Target, a DUF3892 domain-containing protein: MAKWADYLISEVKYGKNHLIEEVKFHTDVDGVISEPKMVDRSQIAHNVKNGKTYRIIFHSLKGWKLGNLINVLRVSGDYFIRIDKNKVDRDFLGQIPEF

Starting nanobody, numbered sequentially along the chain: QVQLVETGGGLVQPGGSLRLSCTASGFTFSSYIMNWVRQAPGKGLEWLSLIWAKSGSTSYADSVKGRFTISRDNAKNTLYLQMNSLQPDDTAVYFCARNPIPAVDDDSDGLGHWGQGTQVTVSS

Co-folded model of the target and the binder:
Amino acid sequence: MAKWADYLISEVKYGKNHLIEEVKFHTDVDGVISEPKMVDRSQIAHNVKNGKTYRIIFHSLKGWKLGNLINVLRVSGDYFIRIDKNKVDRDFLGQIPEF
Amino acid sequence: QVQLVETGGGLVQPGGSLRLSCTASGFTFSSYIMNWVRQAPGKGLEWLSLIWAKSGSTSYADSVKGRFTISRDNAKNTLYLQMNSLQPDDTAVYFCARNPIPAVDDDSDGLGHWGQGTQVTVSS
């Protein structure tokens, strides 16, 4: 079932100016979420530019749940990575754990 | 049959530390995500932390981040929670829980197997 995304993000590390430094990401392999790996901000933007999708996942008492799609927004020659479409000068992946 | 047994609870003064253990049997412990969850008096369940089976990657709720450390010893089929800087609102029954490799189905029971819990009381 291919209803999730190419990549799933479970945790984020923000750096200077509240821009993503790294995320913990996973792949969906036949309905099973892979062990986490690390990827930096520029690789996320590159993958999205090349047509890959990212979504947030949440761990709760009921296991993993699918969250929002990631957007890469262009603002005055820069880009920002957000779960909403607000054109502001910071990244935001919602209420997922920070590492 | 799956069994999870928590130990190490007790009475501790504010600022103190405890280390909880969870001994697992009846399944291949090294294949499962493991979790700690607590229930304070008169409150619902609160998820605290998980640890991945293979990578050992960990995740924490904001309420315990920096104070609690989850770890595992797959050779001993044992999950641990090191709790430091304990405060009265950490008073709760603490449970370990097994998590299968996540499914995409929202109707799953999620954390399907739980221990009996161990009481932690933080009191001045």
């Amino acid at each position: 079932m291919a209803k999730w995304a190419d990549y799933l993000i479970s945790e984020v590390k923000y750096g200077k100016n509240h821009l993503i430094e790294e995320v913990k990401f996973h792949t969906d392999v036949d309905g099973v979420i892979s062990e986490p790996k690390m990827v930096d901000r520029s690789q996320i933007a590159h993958n999205v530019k090349n047509g890959k999708t990212y979504r947030i996942i949440f761990h709760s008492l009921k296991g993993w749940k699918l969250g929002n799609l990631i957007n890469v927004l262009r603002v005055s020659g820069d880009y920002f990575i957000r779960i909403d479409k607000n054109k502001v000068d910071r990244d935001f992946l919602g209420q997922i754990p920070e590492f | 049959q799956v069994q999870l047994v928590e130990t190490g609870g007790g009475l501790v003064q504010p600022g103190g530390s405890l280390r909880l253990s969870c001994t697992a049997s009846g399944f291949t412990f090294s294949s499962y995500i493991m979790n700690w969850v607590r229930q304070a008096p008169g409150k619902g369940l609160e998820w605290l932390s998980l640890i991945w089976a293979k990578s050992g990657s960990t995740s924490y709720a904001d309420s315990v981040k920096g104070r609690f450390t989850i770890s595992r010893d797959n050779a001993k089929n044992t999950l641990y929670l090191q709790m430091n800087s304990l405060q009265p609102d950490d008073t709760a029954v603490y449970f370990c829980a097994r998590n299968p490799i996540p499914a995409v189905d929202d109707d799953s029971d999620g954390l399907g197997h739980w221990g009996q819990g161990t009481q932690v009381t933080v009191s001045s």

All structures and outcomes below came from computational prediction, and none was measured in an assay.

## Candidate 1: W52→S/A53→R

W52→S/A53→R sharply lowered predicted affinity. In the binder's CDR2, W52 had rested against target H26, S34, E35, P36 and W64, while A53 only grazed target E35. The variant could not be placed reliably. Loss of the large ring was a likely cause, although the two substitutions were not separated.

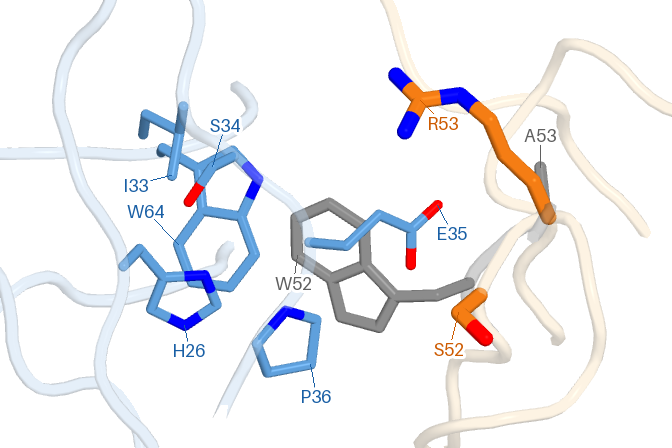
W52→S/A53→R overlaid on the parent pose near target H26, P36 and W64, with old side chains gray, new ones orange and target residues blue. Throughout, dashed lines are the polar contacts of just the one model drawn; only those that persist from model to model count as bonds in the text.

## Candidate 2: G110→L

If tested, G110→L would be expected to match the parent sequence. Glycine and leucine at this CDR3 position both only brushed target L61 and K62. Binder W47 and L111 gained contacts with target L61 without evident benefit, and the substitution was not kept.

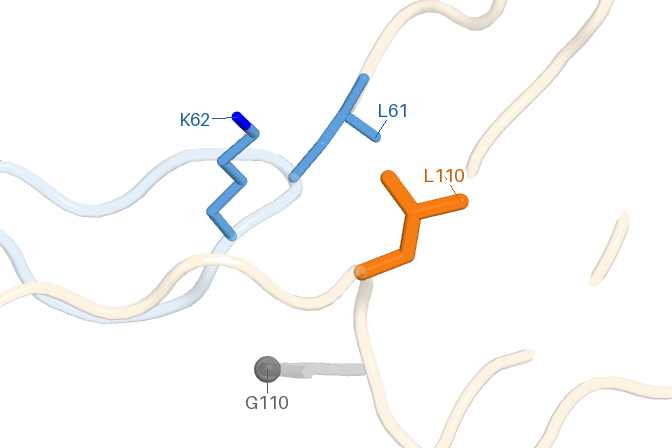
G110→L near target L61 and K62, with the parent overlaid on the new pose.

## Candidate 3: N35→Q

Following N35→Q, the modelled complex was far less stable. N35 in CDR1 had made only marginal contact with target H59, and the variant had no dependable pose. That contact did not explain the loss, though the longer amide may have lacked room.

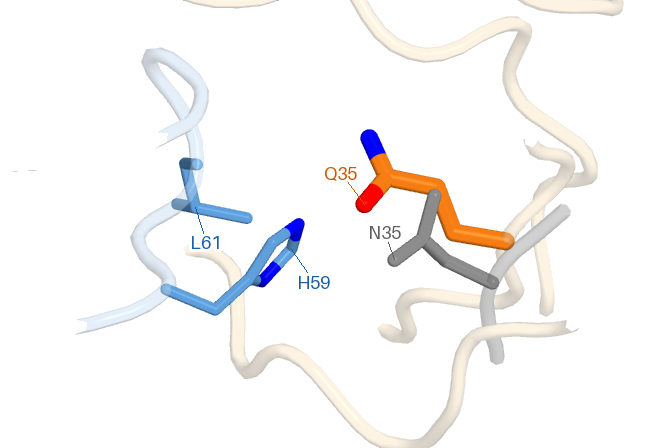
N35→Q near target H59 and L61.

## Candidate 4: S55→R

S55→R left predicted affinity about unchanged and was not retained. In CDR2, arginine kept the backbone hydrogen bond to target E35 but traded serine's side-chain bond to it for one to the target P36 backbone. Binder G56 and S57 gained bonds to E35, while S57 lost one to target K24, so the changes may have cancelled.

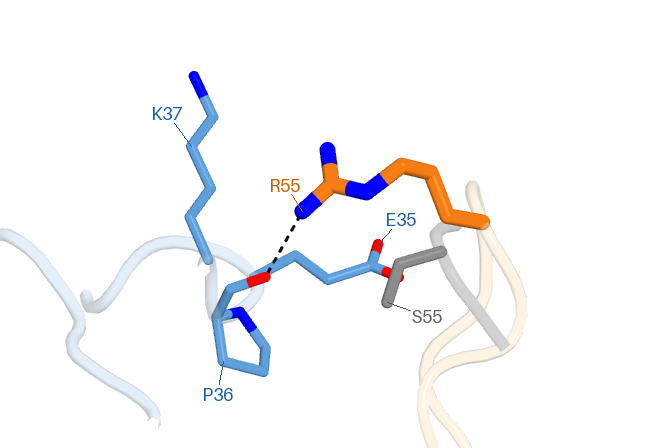
S55→R near target E35, P36 and K37.

## Candidate 5: W52→I

W52→I would be expected to fall far behind the parent sequence in a test. No reliable binding mode emerged. Isoleucine is hydrophobic, but probably could not span the surface from target H26 to W64 as the flat indole had.

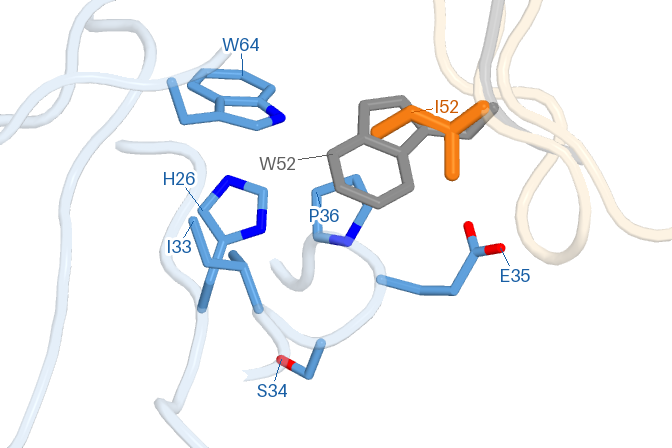
W52→I overlaid on the parent pose near target H26, P36 and W64.

## Candidate 6: K54→H/S59→K

After K54→H/S59→K, the complex was predicted to be much less stable. Binder K54 had lain against target E35 and bonded to it through the backbone, while binder S59 skimmed target E11 and P97. The variant's pose was uncertain, and neither substitution could be blamed individually.

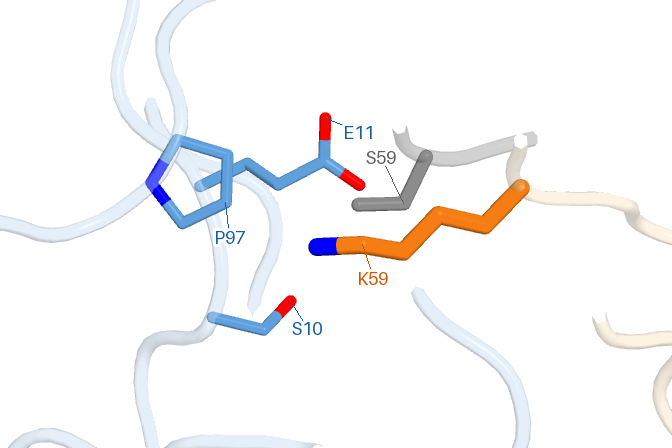
S59→K near target S10, E11 and P97.

## Candidate 7: W52→E

W52→E greatly reduced computed affinity, leaving no trustworthy pose. It removed the binder's aromatic contact and introduced a negative charge at a position beside target E35, which may have compounded the loss.

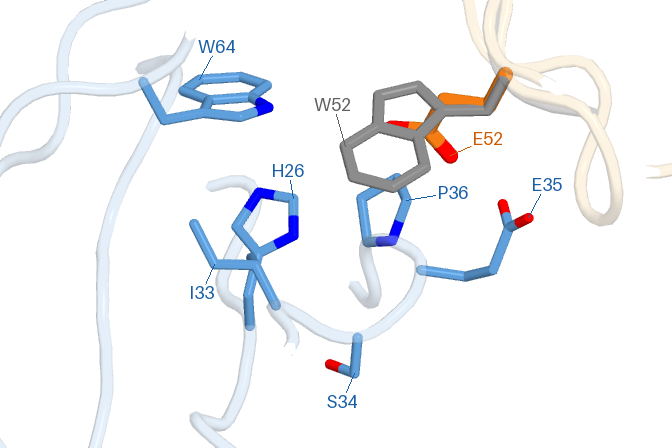
W52→E overlaid on the parent pose near target H26, E35 and W64.

## Candidate 8: W52→Q

In an assay, W52→Q would be expected to trail the parent sequence badly. Neutral glutamine also gave no credible pose, suggesting that the missing ring, more than charge, was the common problem at this binder position.

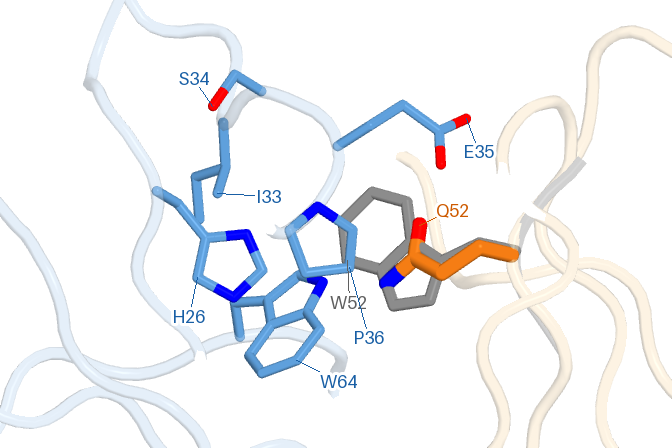
W52→Q overlaid on the parent pose near target S34, P36 and W64.

## Candidate 9: A103→R

Following A103→R, the modelled complex was far more stable. Alanine in CDR3 had scarcely reached target G31 and W64. Arginine lay against target M1, W4, G31 and I33, formed a salt bridge with D28, and hydrogen-bonded to the backbones of A2 and G31. Its length and positive charge appeared to suit this partly nonpolar, partly acidic patch. The candidate became the parent sequence.

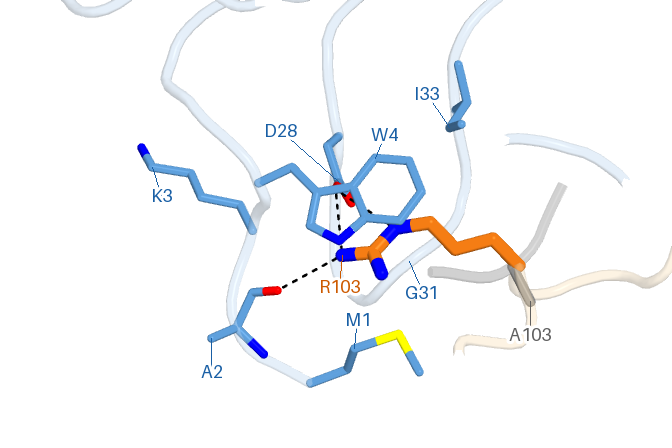
A103→R near target M1, A2, W4, D28, G31 and I33.

## Candidate 10: N99→E/G112→F

N99→E/G112→F raised predicted affinity. In CDR3, E99 kept asparagine's hydrogen bond to target H59 and added one to target W64. F112 covered target L61, K62 and G63, whereas glycine had made no persistent contact. Either the added bond or the new ring could have accounted for the gain, and both substitutions were carried forward with R103.

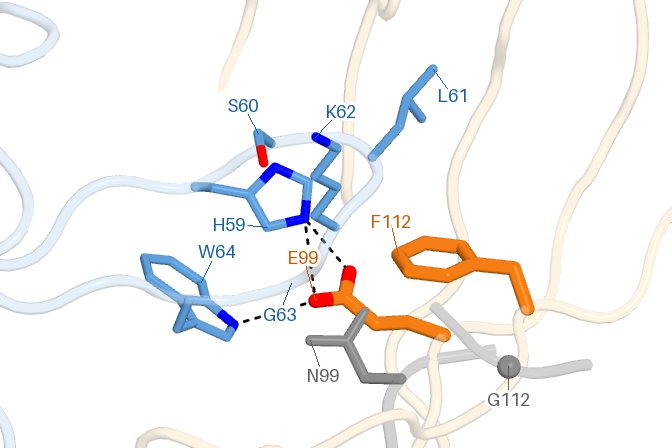
N99→E/G112→F near target H59, L61, K62, G63 and W64.

## Candidate 11: L50→Y/W52→I

If tested, L50→Y/W52→I would be expected to finish far behind the new parent sequence. Binder L50 had contacted target H59, and the variant could not be positioned with confidence. W52→I had already been damaging alone; tyrosine did not rescue it, and its own effect remained unknown.

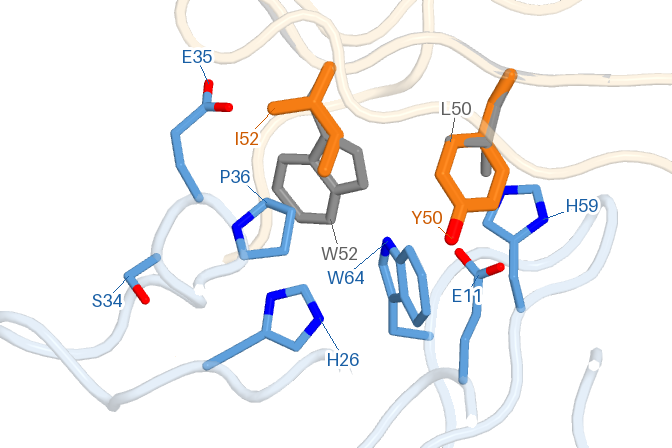
L50→Y/W52→I overlaid on the parent pose near target H26, H59 and W64.

## Candidate 12: I33→M/S59→I

With I33→M/S59→I, the predicted complex was about equally stable. Binder M33 made fuller contact with target W64, as did binder I59 with target E11 and P97. Losses in CDR2, including the T58 backbone bond to target K24, may have offset this. The parent sequence stood.

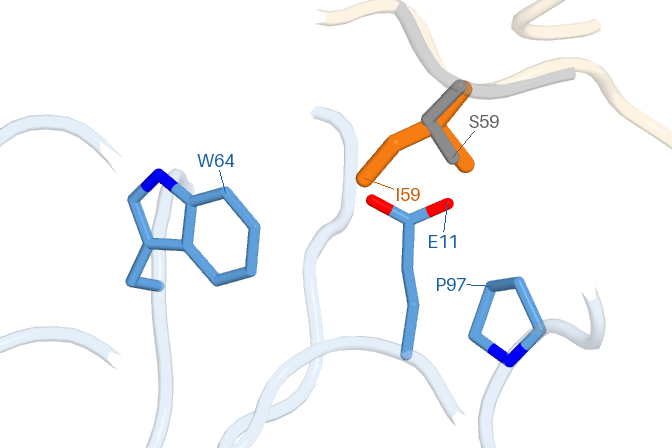
S59→I with target E11, W64 and P97.

## Candidate 13: S55→D

S55→D cut predicted affinity steeply. The binder's backbone bond to target E35 survived, but a hydroxyl bonded to that glutamate gave way to a like charge beside it, making repulsion the probable cause. Hydrogen bonds from binder A53, S57 and E99 to target E35, K24 and W64, respectively, also disappeared.

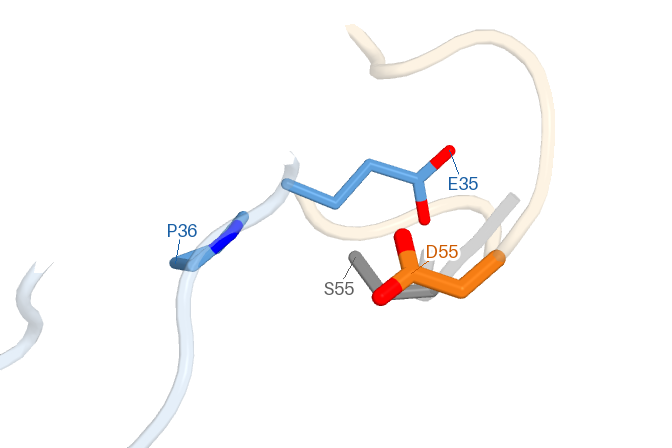
S55→D near target E35 and P36.

## Candidate 14: A53→P

A53→P would be expected to test level with the parent sequence, and was not adopted. Proline has no amide hydrogen, and this binder position lost its backbone bond to target E35. The ring settled against E35 instead, perhaps compensating.

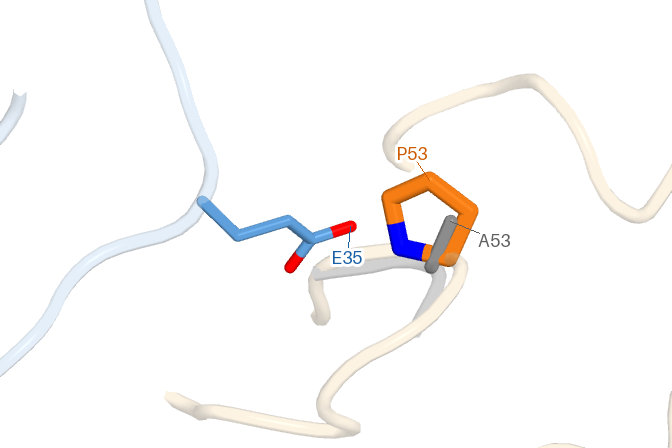
A53→P near target E35.

## Candidate 15: E99→D/F112→A

Following E99→D/F112→A, the modelled complex was less stable. The binder's shorter D99 still bonded to target H59 but no longer to W64, and A112 gave up the contacts with target L61, K62 and G63. Side-chain reach appeared to matter, though the two positions again changed together.

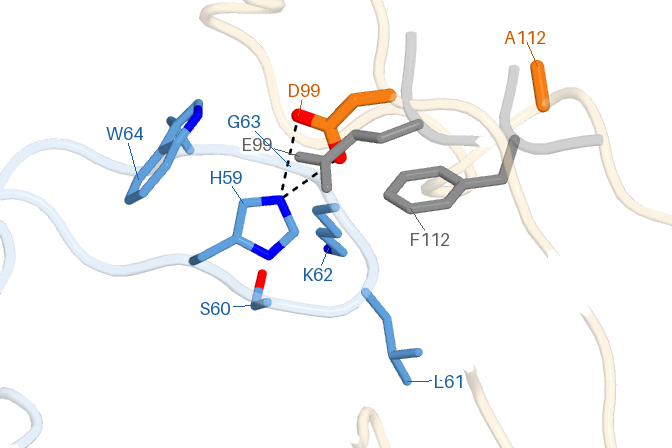
E99→D/F112→A near target H59, L61, K62, G63 and W64.

## Candidate 16: S55→T/V104→D

S55→T/V104→D strongly lowered computed affinity. Binder T55 kept a side-chain bond to target E35 but lost the backbone bond. Binder V104 had nestled against target W4, D28, G31 and I33, with a backbone bond to G31, whereas D104 only grazed target K65. An acid plausibly fitted poorly beside W4 and D28, but its effect was not isolated.

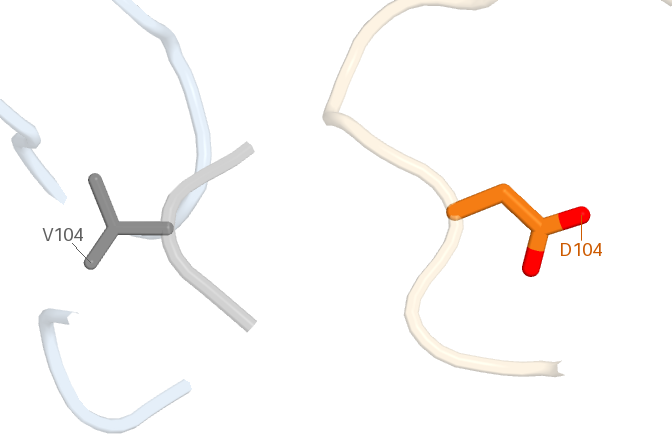
V104→D with the parent overlaid on the new pose and no target residue close enough to draw.

## Candidate 17: R103→Y

If tested, R103→Y would be expected to rank far below the parent sequence. In this parent's model, unlike that of candidate 9, binder R103 only lightly touched target W4, G31, V32 and I33. Tyrosine contacted target M1, W4 and G31 and hydrogen-bonded to W4, but the pose shifted. Binder V37 lost contact with target L61, and binder A53 and K54 each lost an interaction with target E35. The local gains seemingly came at the expense of the wider interface.

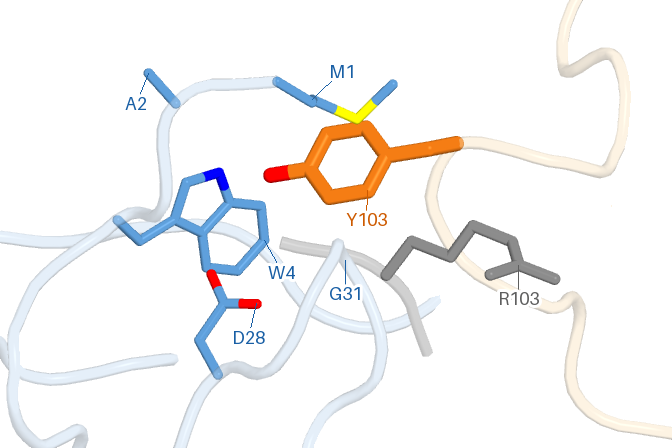
R103→Y near target M1, W4, D28 and G31, with the parent overlaid on the new pose.

## Final design and target preferences

The best design was candidate 10, carrying N99→E/A103→R/G112→F. Its interface was modelled with confidence, and its predicted binding was far better than that of the starting nanobody.

Final sequence: QVQLVETGGGLVQPGGSLRLSCTASGFTFSSYIMNWVRQAPGKGLEWLSLIWAKSGSTSYADSVKGRFTISRDNAKNTLYLQMNSLQPDDTAVYFCAREPIPRVDDDSDGLFHWGQGTQVTVSS

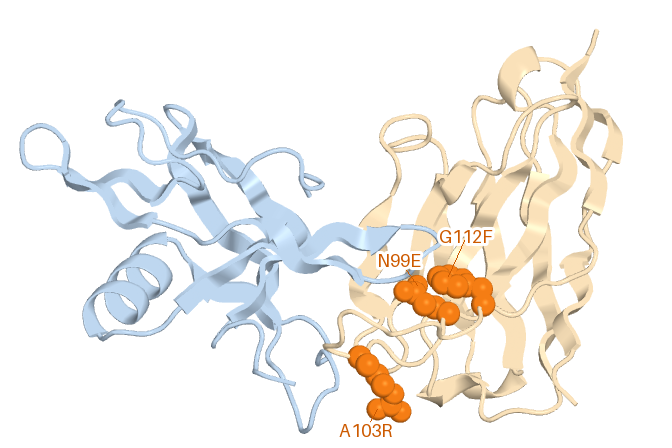
The final complex, with the target pale blue, the binder pale orange and the side chains that differ from the start as orange spheres.

In CDR2, the predictions favored tryptophan at 52, spread across target H26, S34, E35, P36 and W64, followed by residues 53 to 55 offering hydrogen bonds to target E35. In CDR3, they favored arginine at 103, although its contacts varied between models, beside a nonpolar V104 at the target's W4 and D28 patch. They also favored the pairing of a long acidic side chain at 99, reaching target H59 and W64, with an aromatic ring at 112 over target L61 to G63. Hydrophobic framework residues V37, L45 and W47 also met target L61 but were never varied.

Added bulk at binder position 110, or at 33 and 59 together, brought no predicted benefit. The predictions argued against replacing binder W52, lengthening N35 to glutamine, putting tyrosine at 103, or placing an acid at 55 and, less certainly, at 104.